The target was a metallopeptidase-like protein from Thermoprotei, with the sequence: MLFYSKLRFTIAEDVRKMAATLNTSLAMGIDLSKIEFIRSSGSRSRAYARTFSLPSQWRFVLNTEKFYIVEVISERFDNLTCYDKVYVVTHELMHIPRGMTGGLRNHSFKGFKRIRSMLSKTDVSDLC

The starting design was a 66-residue minibinder: EEVVEVVANNEDDSEEFQRALGYFALILKEQKKKYGKPKINFDKHEEEVIELVRDFLSDSYYSFFQ

Modelled complex:
């Protein structure tokens, strides 16, 4: 019998607080009550974070009002500078359309190219 | 502060499957805290939950994991 590494997940309230301020400051127009913010450890992924859209079948079975999960990957995310953490979280929130009905914007959406400019107008040091 | 752990038992359990199962389990745990009783008893329906997650990965996985 072969064993692989295990993934561990926790609620990421620090990321939720950051996202709440970003949502307001950047007028992103998303409903954070429909998003679960989590942190993982034990992942071999090279990504800093992921945005997952819950399928409607899952939402029905789980009886949940959550439409999305935003995961930060502790091995890649936790040691970033404050600016880079804010950038990553903004990037993940940019995948979420204002309709909040499921689905994800792909990287062709123009908002992804504007994140640096948007953040230059925000005091990001207060977000960490 | 509560931890959800997902353990791979064989080589066919990819990290993406472990992640999807962990996502499901974490939301279920939050619903349990909020309502006291889940709509589905995860302990009695574990195989059905696993199949639901596996079916999702086969049908829609690529569009949700970029």
């Amino acid at each position: 019998m072969l064993f692989y590494s295990k993934l561990r997940f926790t609620i990421a309230e620090d990321v939720r607080k950051m996202a709440a301020t970003l949502n307001t400051s950047l007028a992103m127009g998303i409903d954070l009550s429909k998003i679960e913010f989590i942190r993982s450890s034990g992942s071999r992924s090279r990504a800093y974070a992921r945005t997952f859209s819950l399928p409607s079948q899952w939402r029905f079975v789980l009886n949940t009002e959550k439409f999305y999960i935003v995961e930060v990957i502790s091995e890649r995310f936790d040691n970033l500078t404050c600016y880079d953490k804010v950038y990553v979280v903004t990037h993940e929130l940019m995948h979420i359309p204002r309709g909040m009905t499921g689905g994800l914007r792909n990287h062709s959406f123009k908002g992804f190219k504007r994140i640096r400019s948007m953040l230059s107008k925000t005091d990001v040091s207060d977000l960490c | 502060e509560e931890v959800v752990e997902v353990v791979a038992n064989n080589e066919d359990d990819s990290e993406e499957f472990q992640r999807a199962l962990g996502y499901f389990a974490l939301i279920l745990k939050e619903q349990k805290k909020k309502y006291g009783k889940p709509k589905i008893n995860f302990d009695k329906h574990e195989e059905e939950v696993i199949e639901l997650v596996r079916d999702f990965l086969s049908d829609s996985y690529y569009s949700f994991f970029q």

In the starting model, the binder's first strand paired with the edge of the target's sheet at L7 and F9. Its first helix lay across a hydrophobic face formed by target F9, I38, F52 and I69, bordered by the polar S43, R50 and E71. Its second helix met target P55, Q57 and W58. All structures and changes in binding described here were computed, not measured. Each round was compared with the reference, the best design up to that point.

## Round 1

E15K+Y23F+F65W was expected to weaken the complex greatly. Binder E15 had hydrogen-bonded to target S43 and the backbone of R44 and S45, binder Y23 had bonded to target E71, and binder F65 had only grazed the surface. The variant could not be placed reliably. Charge reversal at position 15 was a plausible cause, since lysine cannot accept hydrogen bonds as glutamate does.

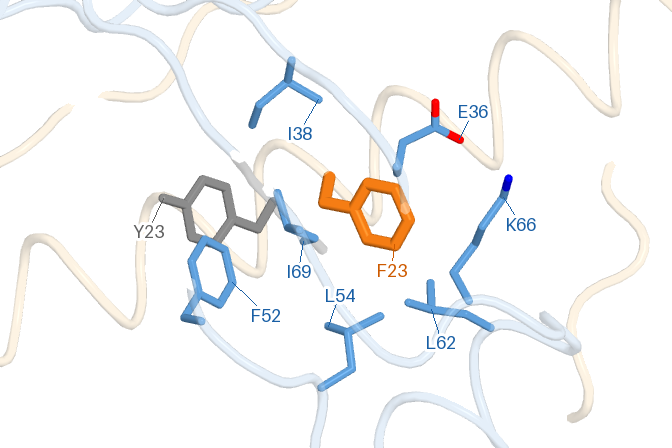
Y23F is shown near target I38, F52 and I69, with the old side chain gray, the new one orange and target residues blue. Dashes in these pictures mark polar contacts in a single prediction; the discussion ignores those that don't recur across predictions.

## Round 2

For predicted binding, R19M+G22P+F64L was very harmful, leaving no dependable model of the complex. Binder R19 had formed a salt bridge with target E71 and a hydrogen bond with S43, whereas binder G22 and F64 had made little contact. Methionine lacks arginine's charge and proline tends to break a helix, so either could have contributed.

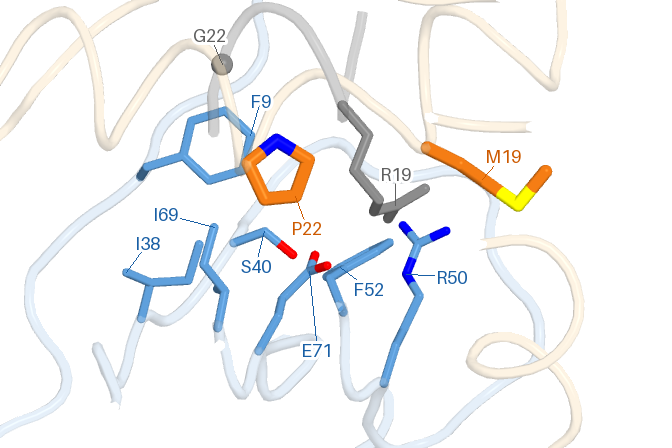
R19M+G22P is shown near target F9, R50, F52 and E71.

## Round 3

Given V4K+A8M+E15S, the variant was expected to fall far short of the reference. Binder V4 had paired with the backbone of target F9, and binder A8 had rested on target Y4. Serine was perhaps too short to replace E15 at the target's S43 loop, but the variant's placement was too uncertain to tell.

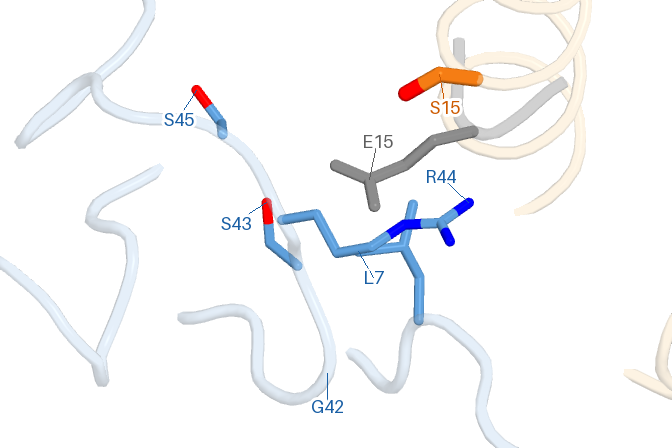
E15S is shown beside target S43, R44 and S45.

## Round 4

Predicted binding under E5L+E11T+L26F was roughly preserved, and the reference stayed. The larger binder F26 added target F9, T10 and E36 to its partners, while binder L5 lost the salt bridge to target K6 and binder T11 made no steady contact. The binder also shifted, losing its strand pairing with target L7 and F9. Gains and losses may have cancelled.

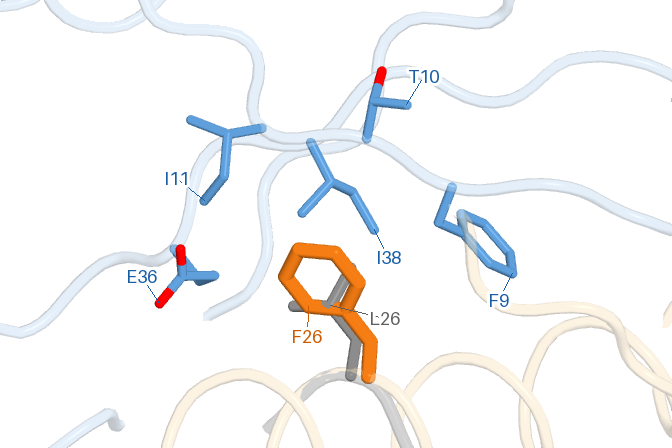
L26F is shown among target F9, T10, I11, E36 and I38.

## Round 5

Compared with the reference, Y23F+Y61N+F65Y produced tighter predicted binding and was carried forward. Binder F23 gave up the hydrogen bond to target E71 but kept its hydrophobic neighbours and added W58. Binder N61 reached target L104. Binder Y65 paired with the backbone of target A49 and settled against Y48, Y87, V88 and H91. Both a less polar central ring and a newly engaged tail could have helped.

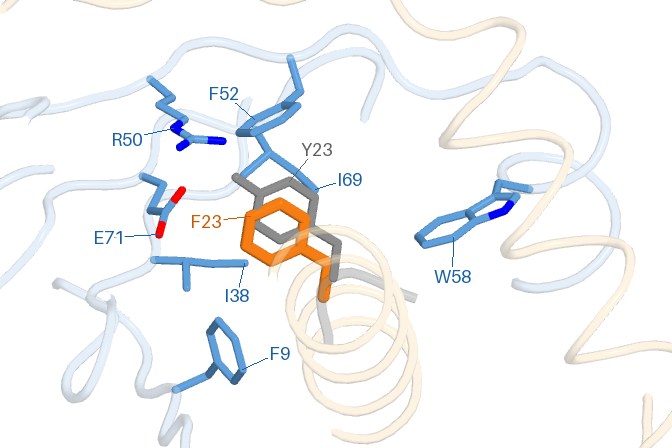
Y23F is shown among target F9, F52, W58 and E71.

## Round 6

The set R19M+K34D+F42L was predicted to underperform the reference by a wide margin, and no reliable arrangement emerged. It removed the positive partners of two salt bridges, binder R19 with target E71 and binder K34 with target E65, and shrank the side chain touching target V61. Poorer charge complementarity was a likely reason.

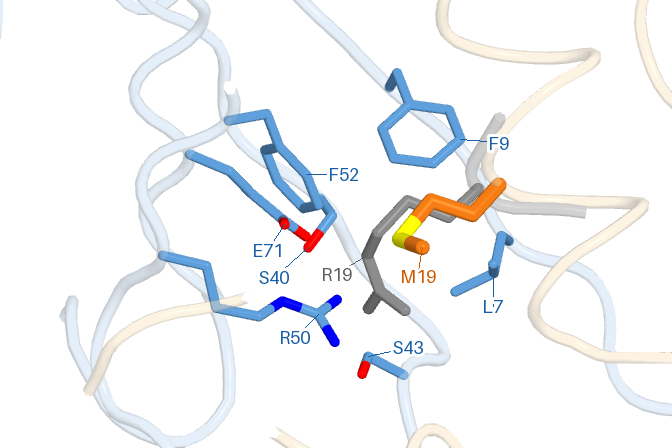
R19M is shown near target F9, S43, R50 and E71.

## Round 7

V7E+I27L+E30L was expected to strengthen the complex, and the variant became the reference. Binder E7 gained a salt bridge with target K6. Binder L27 kept target L62 and exchanged T64 and I69 for E36, L54 and W58. Binder E30 had sat near the like-charged target E36, and leucine lay against that residue and I11 instead, presumably relieving repulsion.

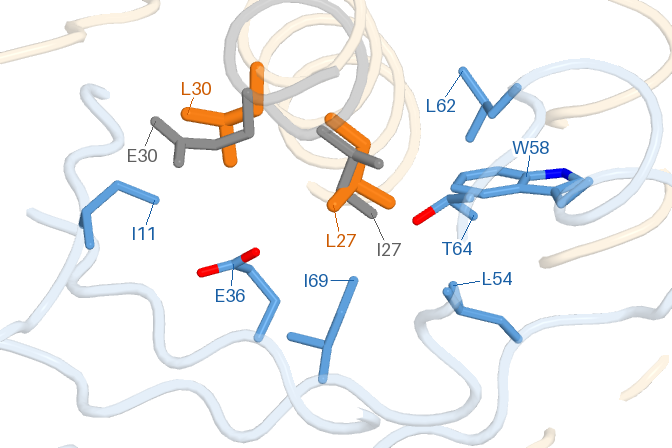
I27L+E30L is shown near target I11, E36, W58 and L62.

## Round 8

For predicted binding, Q18L+D43E+I50K was inconsequential, and it was not kept. Binder Q18 had hydrogen-bonded to target S5, whereas leucine simply rested against S5 and L7. Binder positions 43 and 50 made no steady contact before or after. The salt bridge from binder E7 to target K6 disappeared without evident net cost.

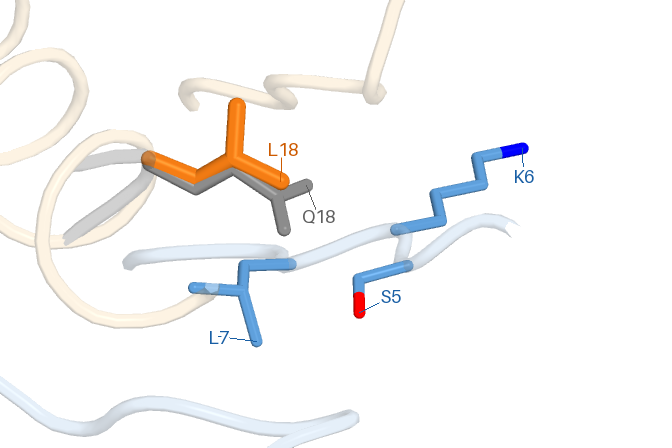
Q18L is shown beside target S5, K6 and L7.

## Round 9

With L27W+Y62M+Y65L, the variant was expected to bind far more weakly than the reference, and its position could not be established. Binder L27 had fitted among target L54, W58 and L62, where tryptophan may have been too bulky. The other replacements removed aromatic rings that had met target F52 and the patch around Y87.

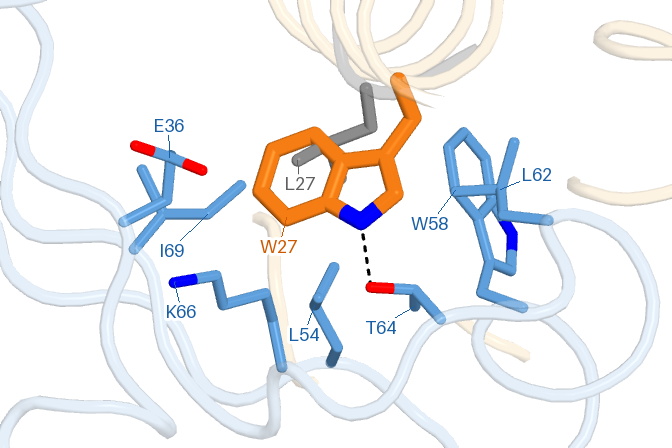
L27W is shown among target E36, L54, W58 and L62.

## Round 10

Predicted binding under Q18F+L52T+N61T was impaired. Binder F18 lost the hydrogen bonds to target S5 and gained little packing in return. The shorter binder T52 no longer reached target V61 or hydrogen-bonded to W58, and binder T61 lost its backbone pairing with target S53. With losses at all three sites, none could be singled out.

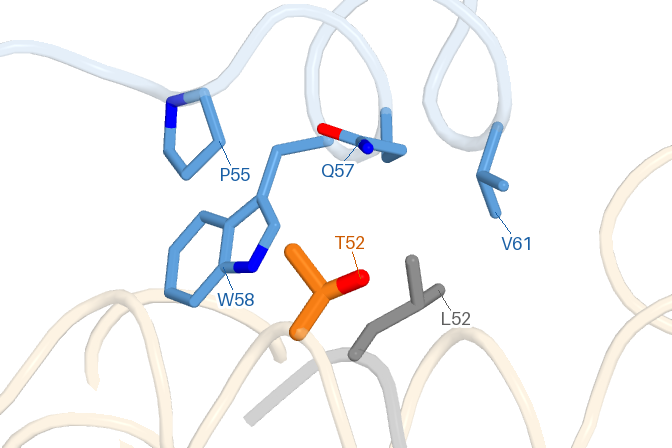
L52T is shown near target Q57, W58 and V61.

## Round 11

E7V+A8V+Y65F produced modelled binding about equal to that of the reference, which was retained. Binder V7 traded the salt bridge with target K6 for contact with Y4, and binder V8 added target L7. Binder F65 left the target's Y87 patch for R46 and A47. Either the tail's earlier placement mattered little or new contacts compensated.

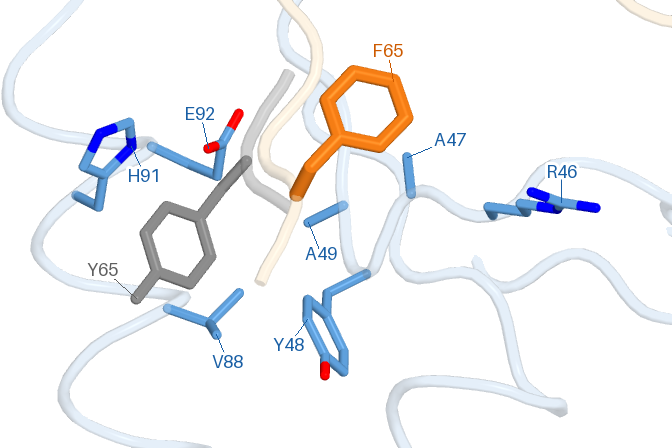
Y65F is shown near target R46, A47, Y48 and H91.

## Round 12

The set F23Y+S58A+F64I underperformed the reference in predicted binding. Binder Y23 regained its hydrogen bond to target E71, but nearby binder L26 lost target F9 and T10. Binder I64 only skimmed the surface, whereas phenylalanine had lain against target A47 and R50. Binder position 58 made no steady contact. An added hydrogen bond thus did not guarantee a net gain.

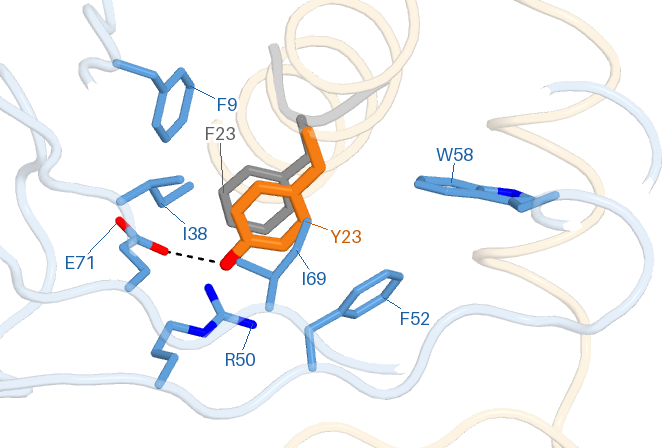
F23Y is shown among target F9, F52, I69 and E71.

## Round 13

Q18L+L52M+D55V was expected to strengthen the complex and was carried forward. Binder M52 kept leucine's contacts with target Q57, W58 and V61. Binder D55 had scarcely reached target Q57, but valine sat against both P55 and Q57. Binder L18 again lay on target S5 and L7, as in the neutral round 8, so the gain more probably came from the second helix, perhaps through better nonpolar packing.

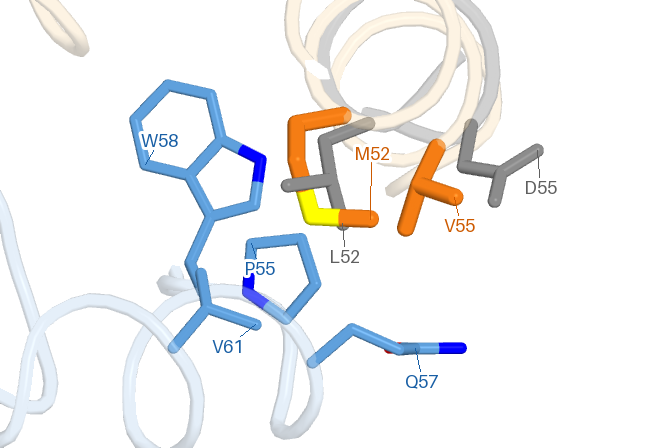
L52M+D55V is shown beside target P55, Q57, W58 and V61.

## Round 14

For predicted binding, N9K+D59S+F64V made little difference, and the reference stood. In that reference, binder F64 rather than Y65 occupied the patch of target Y87, V88 and H91, which valine gave up. Binder S59 lost a hydrogen bond to target S53, and binder K9 hardly reached the target. Renewed backbone pairing with target T51 and S53 may have offset the losses.

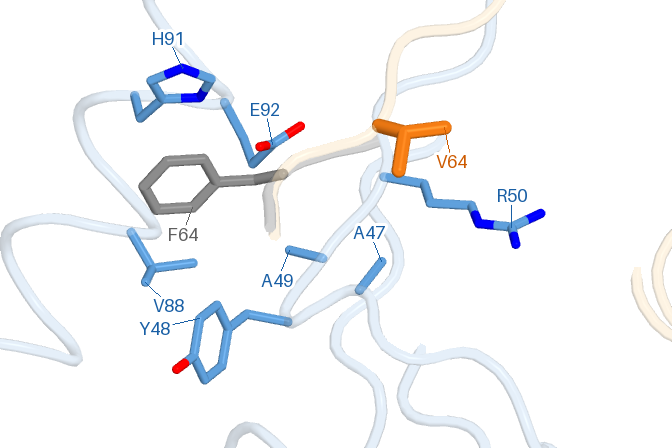
F64V is shown near target Y48, A49, V88 and H91.

## Round 15

Given E2D+E15L+F23Y, the variant was expected to fall far below the reference. Binder L15 still touched target L7 and S43 but could not keep the hydrogen bonds to that loop, and binder R19 also lost its bond to target S43. Binder Y23 again bonded to target E71, while binder D2 remained peripheral. The broken polar network may explain why the drop exceeded that of round 12.

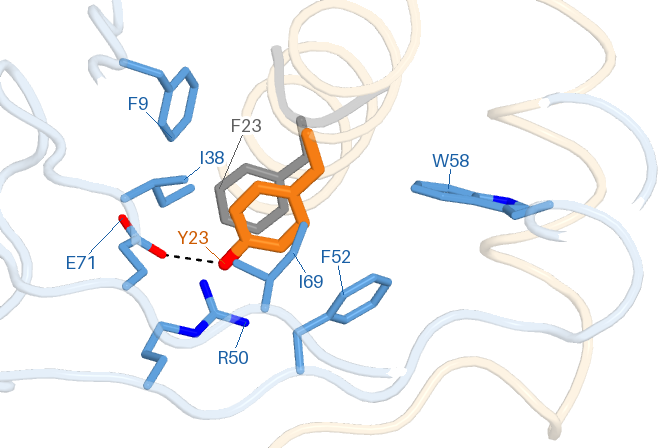
F23Y is shown among target I38, F52, W58 and E71.

## Round 16

Predicted binding under F23E+S63D+Q66H was severely impaired. Of the ring's packing partners, binder E23 kept only target I69, and it brought a negative charge close to target E71. Binder D63 gained contacts with target S53 and L104, and binder H66 with target A47 and H91. These apparently could not repay the cost of a charge on the hydrophobic face.

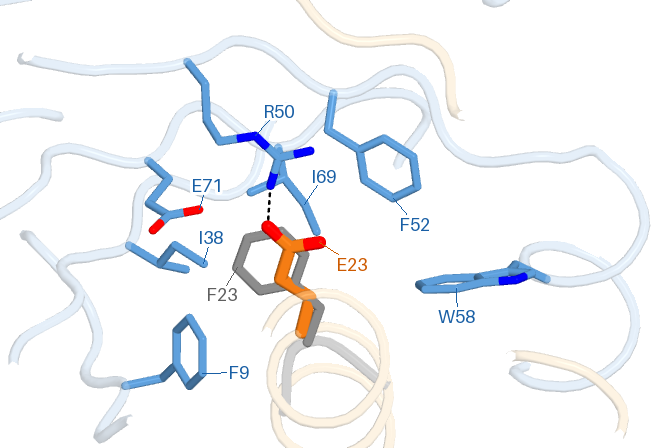
F23E is shown among target F9, F52, I69 and E71.

## Round 17

Compared with the reference, E7T+L26N+Q66V produced much looser predicted binding. Binder L26 had covered target F9, T10, I11 and I38, but the polar asparagine reached only I38. Binder T7 drew back from target K6, which also lost its salt bridge with binder E5, and binder V66 remained marginal. Lost hydrophobic cover at position 26 was a likely cause, consistent with the tolerance of phenylalanine in round 4.

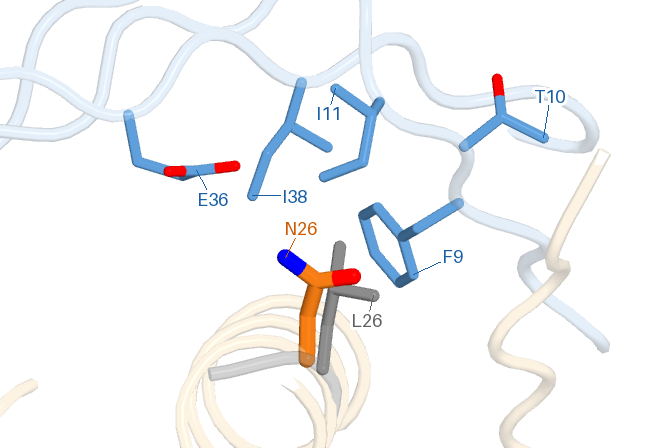
L26N is shown near target F9, T10, I11 and I38.

## What the target favored

The best design came from round 13 and was predicted to bind far better than the start. It carried V7E+Q18L+Y23F+I27L+E30L+L52M+D55V+Y61N+F65Y, giving the sequence: EEVVEVEANNEDDSEEFLRALGFFALLLKLQKKKYGKPKINFDKHEEEVIEMVRVFLSDSNYSFYQ

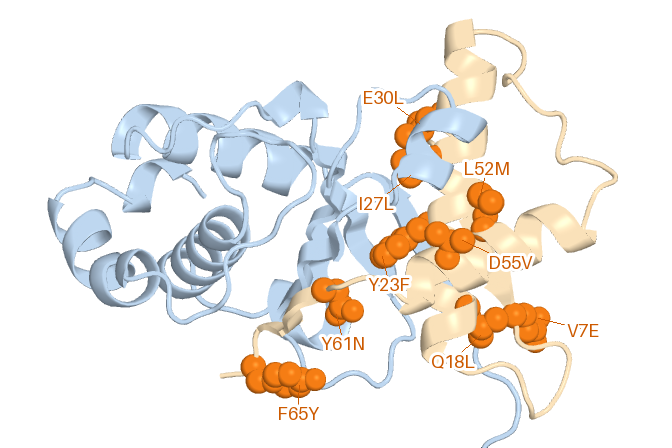
The final complex is shown with the target pale blue, the binder pale orange and the side chains that differ from the start as orange spheres.

Because replacements always came in groups, preferences at single positions remained inferences. The predictions favored a hydrophobic face on the binder's first helix, with phenylalanine at 23 against target F9, F52 and W58, and leucines at 26, 27 and 30. Charged binder residues flanked this face: E15 bonded to the target's S43 loop, while binder R19 and K34 paired with target E71 and E65, respectively.

On the second helix, the predictions favored nonpolar side chains, with binder M52, V55 and F56 covering the target from P55 to V61. Backbone pairing by both binder strands extended the interface, although the tail's exact placement varied and the salt bridge from binder E7 appeared dispensable.

The predictions argued against removing the polar partners at binder positions 15 and 19, making 23 or 26 more polar, and putting proline at 22 or a very bulky ring at 27. They also discouraged acidic side chains facing target E36, E65 or E71.